Scientist: What is the target, and where does the binder sit?

Colleague: It is an SMI1/KNR4 family protein from Pseudomonadota, possibly just one domain. The site spans loops and neighbouring helices and strands. Every structure and outcome here is a computed prediction, untested by experiment.

Scientist: The target sequence is MYRPEANAHDPESLPDRLAREDSSLLAAQGLPRDAAPFLSFYAYSQTEIESRVQNVGLPESYFPLGHNGSGDVVAIDMDSRHVIYFNHDRYNGRVFINSSLPQFAETLCIYQEHLTKEAMADCLDAIATIDSRAVDLGSMWPSRVATSRARIIAASPEGIGARSVAGFSAG

The starting 73-residue minibinder is SEIEEPAAIELRAFQFSLELKKKVKEAKKKGATKEELIELAKKELKKAIEEDPALELFQPDILNSFLIFIERQ

Co-folded model of the target and the binder:
């Protein structure tokens, strides 16, 4: 039966260093090709993996999954099973995402659901239920949820339709 | 301070990003060059923001996601 799971991995392409549960998820379902918040995932070829090791300096203990909207590599640390990204604006400093790939996949669903229902105020509590470390300060999810919740002050007190209000300089 | 629905705006922006990638794939099948695909994407994004100004809040995310996407096409 054909299933439109865009990113299922070839089981033979997955390294033995990956935990069995993580390999099973990647081979059976994979990750969605695109997920909120502007994340993209791929079943990278061996050539593409080697390029990231050489050109981005990805340590060999990491298995790349994809990237965020800024192009930061999202990867599994195969030794700890942590899902992390490398923040290129901070000398590829590691930013924690989730404790494991299954928890990361579930968190993507939680985020999408709360985004769709406009229930972002409850999103971090829901994430914490499945992965309490994912909501620690400095992890990715608190900052992404905060961005989705930030108050957007679209206009000054003079009104929204006055983006170019001449009176703004009267003070 | 009337506009306080950033989650709804983010969802619309993400959905537009997906539709943009789909449209670009179709144009590539018809022989568009990478430069033409980038111009198509910028034109579509400009039009989308004119019709839905709130999307401007996520314009960098949409553009960056697209530019990374196009490198693999």
């Amino acid at each position: 039966m054909y299933r439109p799971e865009a990113n299922a991995h070839d089981p033979e392409s997955l390294p033995d260093r990956l935990a069995r549960e993580d390999s099973s998820l990647l081979a059976a379902q994979g990750l969605p090709r695109d997920a909120a918040p502007f994340l993209s995932f791929y079943a990278y070829s061996q050539t593409e993996i080697e390029s990231r090791v050489q050109n981005v300096g990805l340590p060999e203990s990491y298995f790349p999954l994809g990237h965020n909207g800024s192009g930061d590599v999202v990867a599994i640390d195969m030794d700890s099973r942590h899902v992390i990204y490398f923040n290129h604006d901070r000398y590829n400093g590691r930013v924690f995402i989730n404790s494991s790939l299954p928890q990361f996949a579930e968190t993507l669903c939680i985020y999408q659901e709360h985004l769709t229902k406009e229930a972002m105020a409850d999103c971090l509590d829901a994430i914490a239920t499945i992965d309490s470390r994912a909501v620690d300060l400095g992890s990715m999810w608190p900052s992404r949820v905060a961005t989705s919740r930030a108050r957007i002050i679209a206009a000054s007190p003079e009104g929204i339709g006055a983006r170019s209000v001449a009176g703004f300089s009267a003070g | 301070s009337e506009i306080e629905e950033p989650a709804a705006i983010e969802l619309r922006a993400f959905q537009f990003s997906l539709e943009l990638k789909k449209k670009v794939k179709e144009a590539k099948k018809k022989g568009a060059t990478k430069e033409e695909l980038i111009e198509l994407a910028k034109k579509e994004l400009k039009k989308a923001i004119e019709e839905d100004p709130a999307l401007e809040l996520f314009q960098p995310d949409i553009l960056n996601s697209f530019l990374i996407f196009i490198e693999r096409q």

How do they meet?

Colleague: Through the binder's first and third helices. In the first, Glu10 hydrogen bonds to target Tyr111 and Ser148, and Phe14 lies against the target loop around Ala36. In the third, Phe58, Asp61 and Ile62 gather around target Phe38. The best design so far serves as the parent for each new one.

Scientist: Suppose the binder acquires proline 6 to valine and proline 60 to serine. Pro6 rests on target Ser148 and Ile152, while Pro60 has no lasting contact. Which way does predicted binding move?

Colleague: Upward, most likely, so this becomes the parent. Val6 keeps the same partners and Ser60 stays free, but the pose shifts, bringing binder Glu4 against target Met120. Removing prolines may relax both helices, though neither substitution can be credited alone.

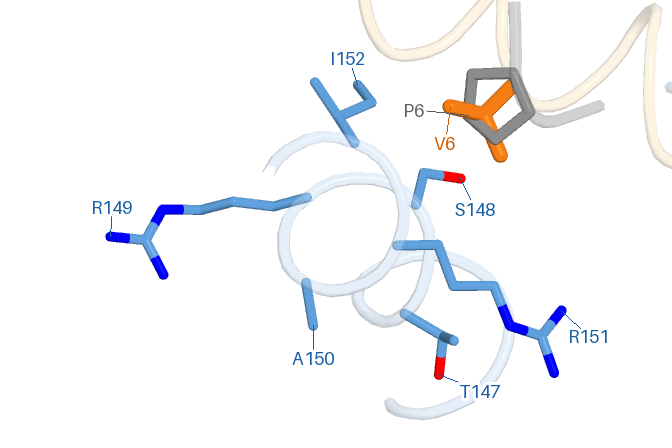
Proline 6 to valine near target Ser148 and Ile152, with the old side chain gray, the new one orange and target residues blue. Here and below, any dashes link polar atoms that lie close in one sampled model; some don't hold up in repeat predictions, and the text doesn't count them.

Scientist: Binder Leu57 leans on target Arg151, and Asp61 forms a salt bridge with that arginine while touching target Phe38. What do leucine 57 to glutamate and aspartate 61 to phenylalanine do?

Colleague: They greatly weaken predicted binding. Glu57 finds no stable partner, and Phe61 meets target Phe38 and Gly69 but cannot form the bridge. Losing both holds on the arginine may be the cost.

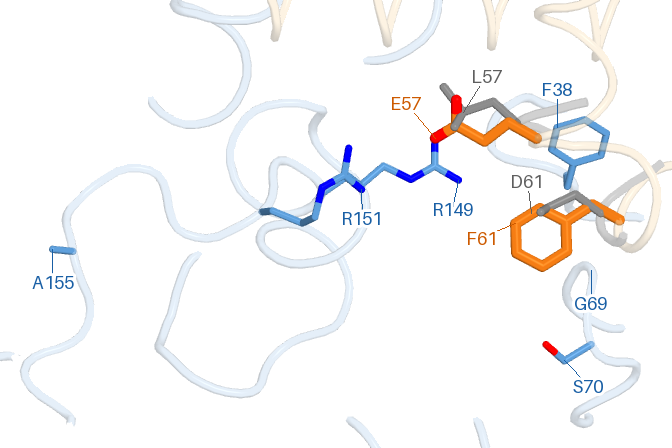
Leucine 57 to glutamate and aspartate 61 to phenylalanine, with target Phe38, Gly69 and Arg151.

Scientist: Consider glutamate 4 to methionine with phenylalanine 58 to leucine. Glu4 hydrogen bonds to the backbone of target Met120 and Ala121, and Phe58 contacts target Phe38 and Arg151. Is binding raised, lowered or preserved?

Colleague: Sharply lowered, in the prediction. No reliable pose emerges, so the new contacts are unknown. Giving up hydrogen bonds and an aromatic ring together may remove too much support.

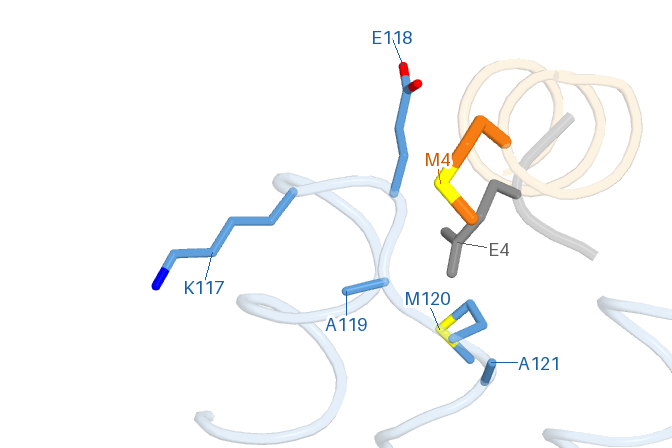
Glutamate 4 to methionine beside target Glu118, Ala119 and Met120.

Scientist: How does glutamine 59 to leucine with asparagine 64 to arginine compare with the parent? Gln59 has no regular partner, and Asn64 grazes target Gly69 and Ser70.

Colleague: It is predicted to underperform badly. The binder adopts a different pose, with Arg64 pairing with target Asp122 and Leu59 unengaged. Perhaps the long arginine fits poorly beside the original loop.

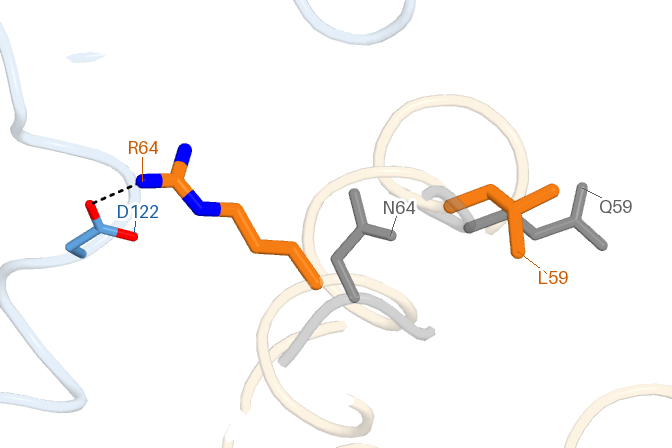
Glutamine 59 to leucine and asparagine 64 to arginine with target Asp122, the old binder superimposed on the new pose.

Scientist: Are glutamate 4 to serine and aspartate 61 to glutamate expected to enhance or reduce affinity? Glu4 lies along target Glu118 to Ala121, and Asp61 touches target Phe38 and Arg151.

Colleague: They are expected to reduce it. Glu61 retains the packing and salt bridge, whereas Ser4 keeps only a hydrogen bond to the backbone of target Glu118. The shorter reach at position 4 is the likelier cause.

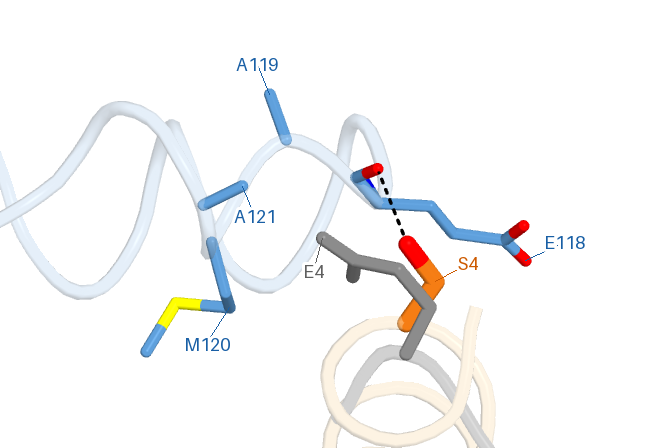
Glutamate 4 to serine alongside target Glu118 to Ala121.

Scientist: Now aspartate 61 to glutamate comes with alanine 7 to glycine. Ala7 sits against target Met120, and Asp61 still meets target Phe38 and Arg151. Is this predicted to be the better binder?

Colleague: Yes, predicted better, and both substitutions carry forward. Gly7 just brushes target Leu115. Glu61 loses the salt bridge but lies against target Phe38 and Gly69, and binder Ala13 also reaches Phe38. The binder may settle more snugly around that ring, though the substitutions' shares are unclear.

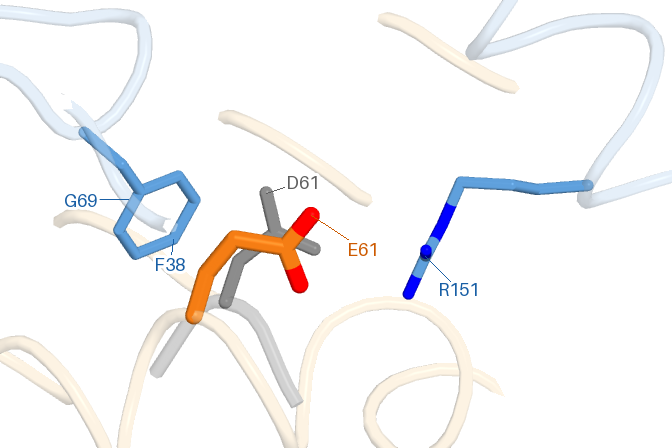
Aspartate 61 to glutamate among target Phe38, Gly69 and Arg151.

Scientist: If this parent takes phenylalanine 58 to leucine and glutamate 61 to aspartate, where does binding go? Both old residues contact target Phe38, and Glu61 also touches target Gly69.

Colleague: Downward, the prediction says. Leu58 only skims target Phe38 and Phe168, and Asp61 keeps Phe38 but loses Gly69. Smaller side chains probably cover the target's ring less well.

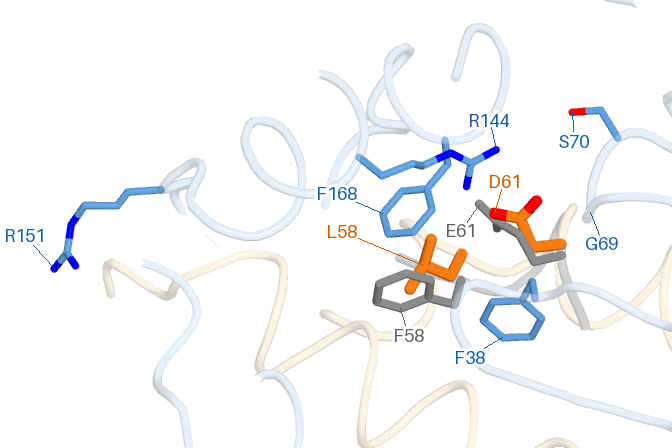
Phenylalanine 58 to leucine and glutamate 61 to aspartate near target Phe38, Gly69 and Phe168.

Scientist: What do glutamate 61 to proline and asparagine 64 to glycine do? Glu61 lies on target Phe38 and Gly69, and Asn64 hydrogen bonds to that glycine's backbone.

Colleague: Nothing notable; predicted binding holds steady, and the parent stays. Pro61 still meets target Phe38, Gly64 loses the hydrogen bond, and binder Phe58 gains target Phe168. Either the added packing compensates or the lost contacts matter little.

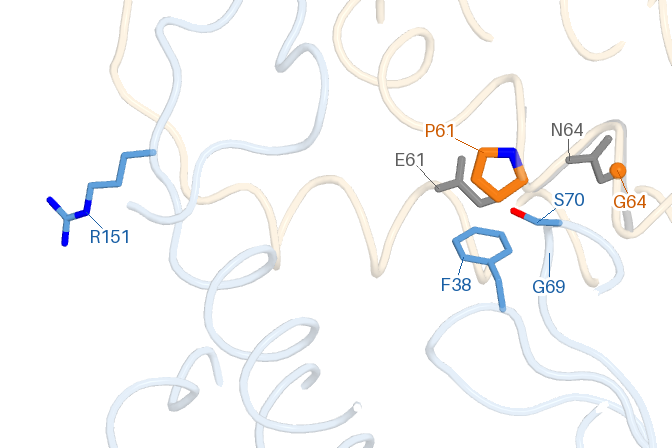
Glutamate 61 to proline and asparagine 64 to glycine beside target Phe38 and Gly69.

Scientist: Take isoleucine 3 to valine with glutamate 61 to aspartate. Ile3 has no persistent contact, and Glu61 meets target Phe38 and Gly69. Does that raise, lower or preserve binding?

Colleague: It is predicted to preserve it. Val3 reaches target Arg151, and Asp61 keeps Phe38. Since aspartate is tolerated here, Leu58 looks the likelier cause of the earlier decline, unless Val3 is masking a loss.

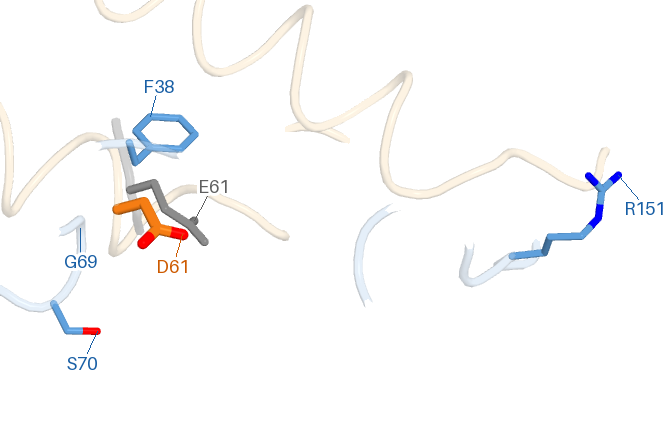
Glutamate 61 to aspartate near target Phe38 and Gly69.

Scientist: How would you rate glutamate 2 to glutamine with serine 17 to leucine? Glu2 is unengaged, and Ser17 hardly reaches target Phe38.

Colleague: It probably matches the parent in predicted binding. Gln2 makes a backbone hydrogen bond with target Ala154, and Leu17 settles against Phe38. The contacts do not explain why nothing is gained.

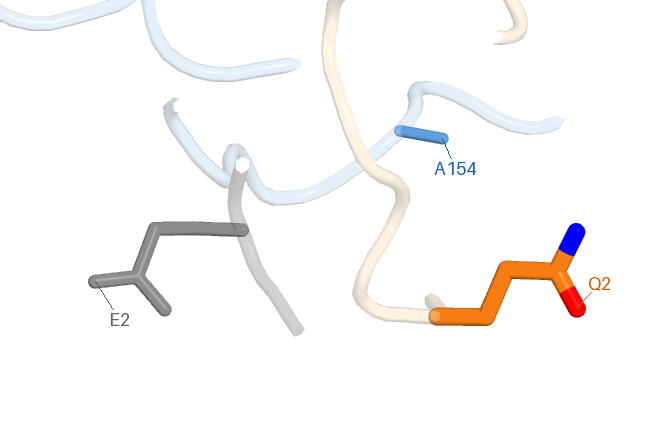
Glutamate 2 to glutamine by target Ala154, with the old binder overlaid on the new pose.

Scientist: Should serine 65 to threonine and phenylalanine 66 to glutamine enhance or reduce affinity? Ser65 lightly touches target Asp34 and Ser40, while Phe66 has no steady partner on the target.

Colleague: They are expected to enhance it, making this the parent. Thr65 adds faint contacts with target Phe38 and Gly69, Gln66 stays free, and binder Lys21 now packs against target Asp34. Threonine's extra methyl may improve the fit, but glutamine could contribute indirectly.

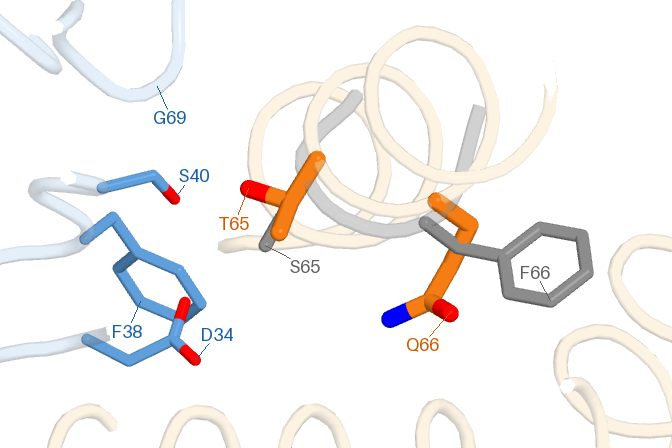
Serine 65 to threonine and phenylalanine 66 to glutamine, with target Asp34, Phe38, Ser40 and Gly69.

Scientist: Is phenylalanine 14 to isoleucine with alanine 54 to valine predicted to bind better? Phe14 covers target Asp34, Ala35, Ala36 and Phe38, and Ala54 makes no lasting contact.

Colleague: No, predicted worse. Ile14 keeps target Ala36 and Phe38 but loses Asp34 and Ala35, while Val54 merely grazes target Ala155. A broad, flat ring probably spans this loop better than a short branched chain.

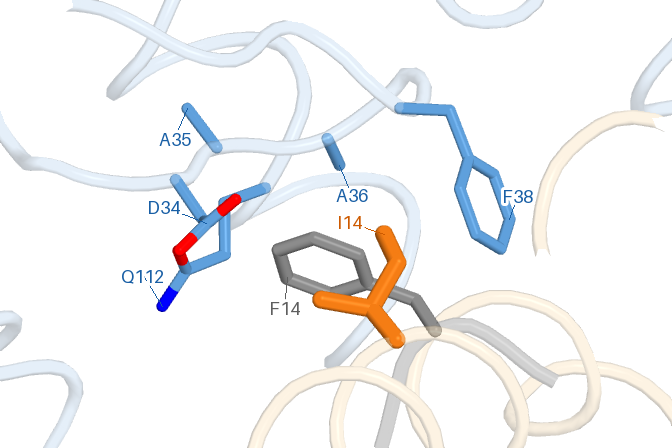
Phenylalanine 14 to isoleucine against target Asp34, Ala35, Ala36 and Phe38.

Scientist: Imagine glutamate 5 to leucine and phenylalanine 58 to tyrosine. Glu5 has no stable partner, and Phe58 rests on target Phe38. Which way does binding move?

Colleague: Probably nowhere; the prediction stays flat. Leu5 brushes target Ile152, and Tyr58 keeps Phe38 while hydrogen bonding to target Ser148. Other contacts come and go. Retaining the ring seems sufficient, with no evident benefit from the hydroxyl.

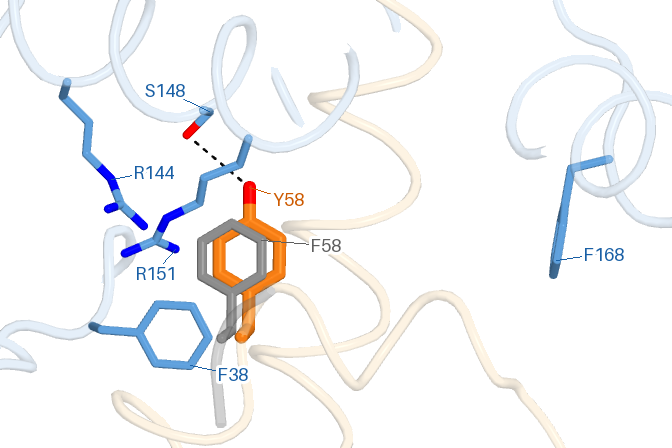
Phenylalanine 58 to tyrosine near target Phe38 and Ser148.

Scientist: Binder Glu10 hydrogen bonds to target Tyr111 and lies against it and Leu115, while Glu61 contacts target Phe38 and Gly69. What do glutamate 10 to alanine and glutamate 61 to leucine do?

Colleague: They severely weaken predicted binding, leaving no trustworthy pose. Position 61 has accepted aspartate and proline, so I suspect alanine's inability to replace Glu10's bond and packing. Leucine may also hurt.

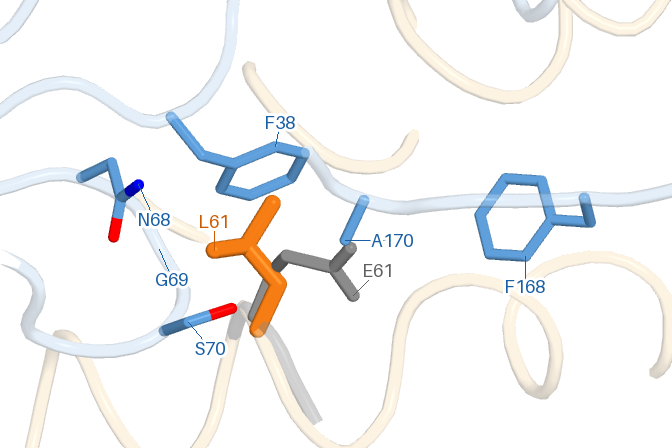
Glutamate 61 to leucine near target Phe38 and Gly69, with the variant placed on the earlier design's pose.

Scientist: Consider glutamate 2 to aspartate and leucine 57 to phenylalanine. Glu2 skims target Ile152, and Leu57 packs against it. Is binding raised, lowered or preserved?

Colleague: Preserved, according to the prediction. Asp2 grazes target Ile153, and Phe57 only brushes target Thr147. Leucine's contact with Ile152 therefore appears dispensable.

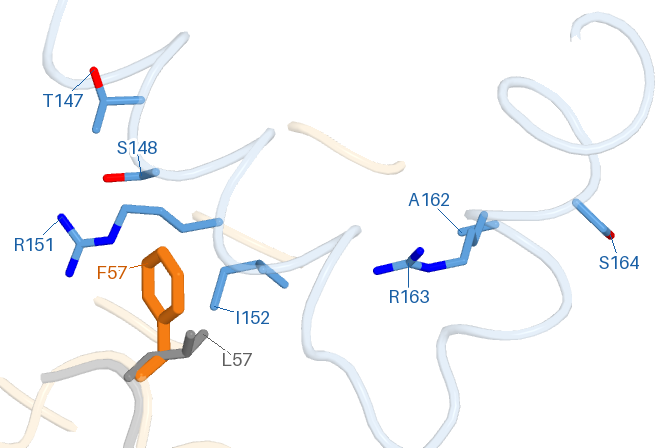
Leucine 57 to phenylalanine near target Thr147 and Ile152.

Scientist: How does glutamate 2 to glutamine with glutamate 4 to isoleucine compare? Glu2 lightly touches target Ile152, and Glu4 has no regular contact in this parent.

Colleague: It is predicted to match the parent. Gln2 and Ile4 form backbone hydrogen bonds with target Ala154 and Ile152 respectively, and Ile4 also rests on Ala154. Pinning down a possibly flexible end may cost as much as it earns.

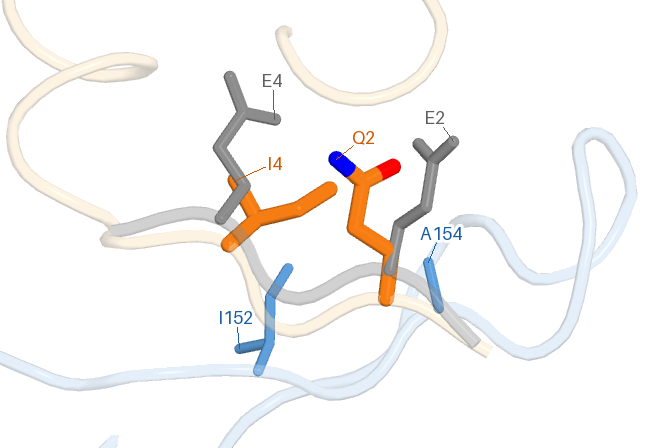
Glutamate 2 to glutamine and glutamate 4 to isoleucine beside target Ile152 and Ala154.

Scientist: Are glutamate 5 to valine and glutamate 10 to glutamine expected to enhance or reduce affinity? Glu5 is unengaged, while Glu10 bonds to target Tyr111 and packs against it and Leu115.

Colleague: They are expected to reduce it greatly. Val5 stays free. Gln10 keeps the hydrogen bond but loses the packing, and binder Ala13 leaves target Phe38. Since position 5 tolerated leucine, the missing carboxylate at position 10 is the stronger suspect, though it is never changed alone.

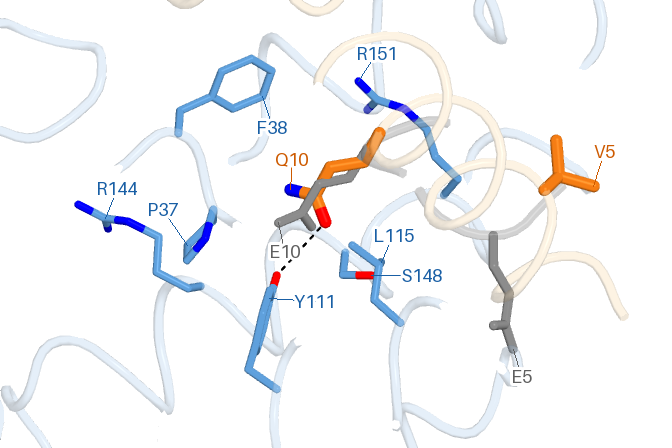
Glutamate 5 to valine and glutamate 10 to glutamine, with target Phe38, Tyr111 and Leu115.

Scientist: Which design is best overall?

Colleague: The one carrying Val6, Gly7, Ser60, Glu61, Thr65 and Gln66. Its modelled interface is confident, and it is predicted to bind far better than the start.

Its sequence is SEIEEVGAIELRAFQFSLELKKKVKEAKKKGATKEELIELAKKELKKAIEEDPALELFQSEILNTQLIFIERQ

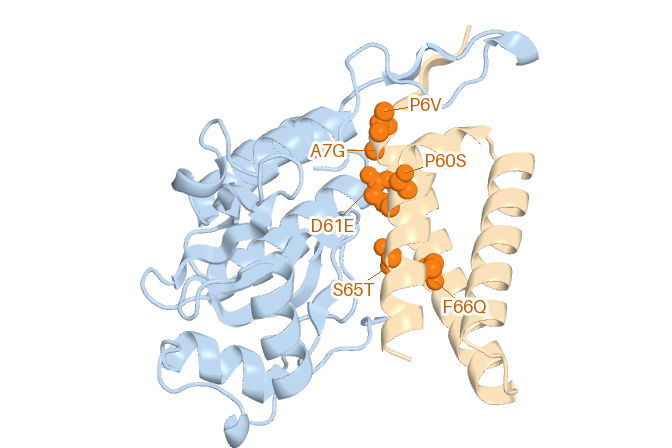
The final complex, with the target pale blue, the binder pale orange and side chains that differ from the start as orange spheres.

Scientist: So what does this target want from a binder?

Colleague: The predictions favor surrounding target Phe38, with aromatic rings at binder positions 14 and 58, supported by Ala13, Glu61 and Ile62. They favor glutamate at position 10, against target Tyr111 and Leu115. The best design also sets Val6 on target Ile152 and forms salt bridges from Lys21 to target Asp34 and from Arg72 to target Glu48, though those bridges are never probed.

Because the substitutions come in pairs, individual preferences are inferences. Still, the predictions argue against losing the charge at binder position 10, putting aliphatic residues at 14 or 58, large hydrophobic ones at 61, or arginine at 64. In the later parents, extra contacts from positions 2 to 5 bring no predicted gain.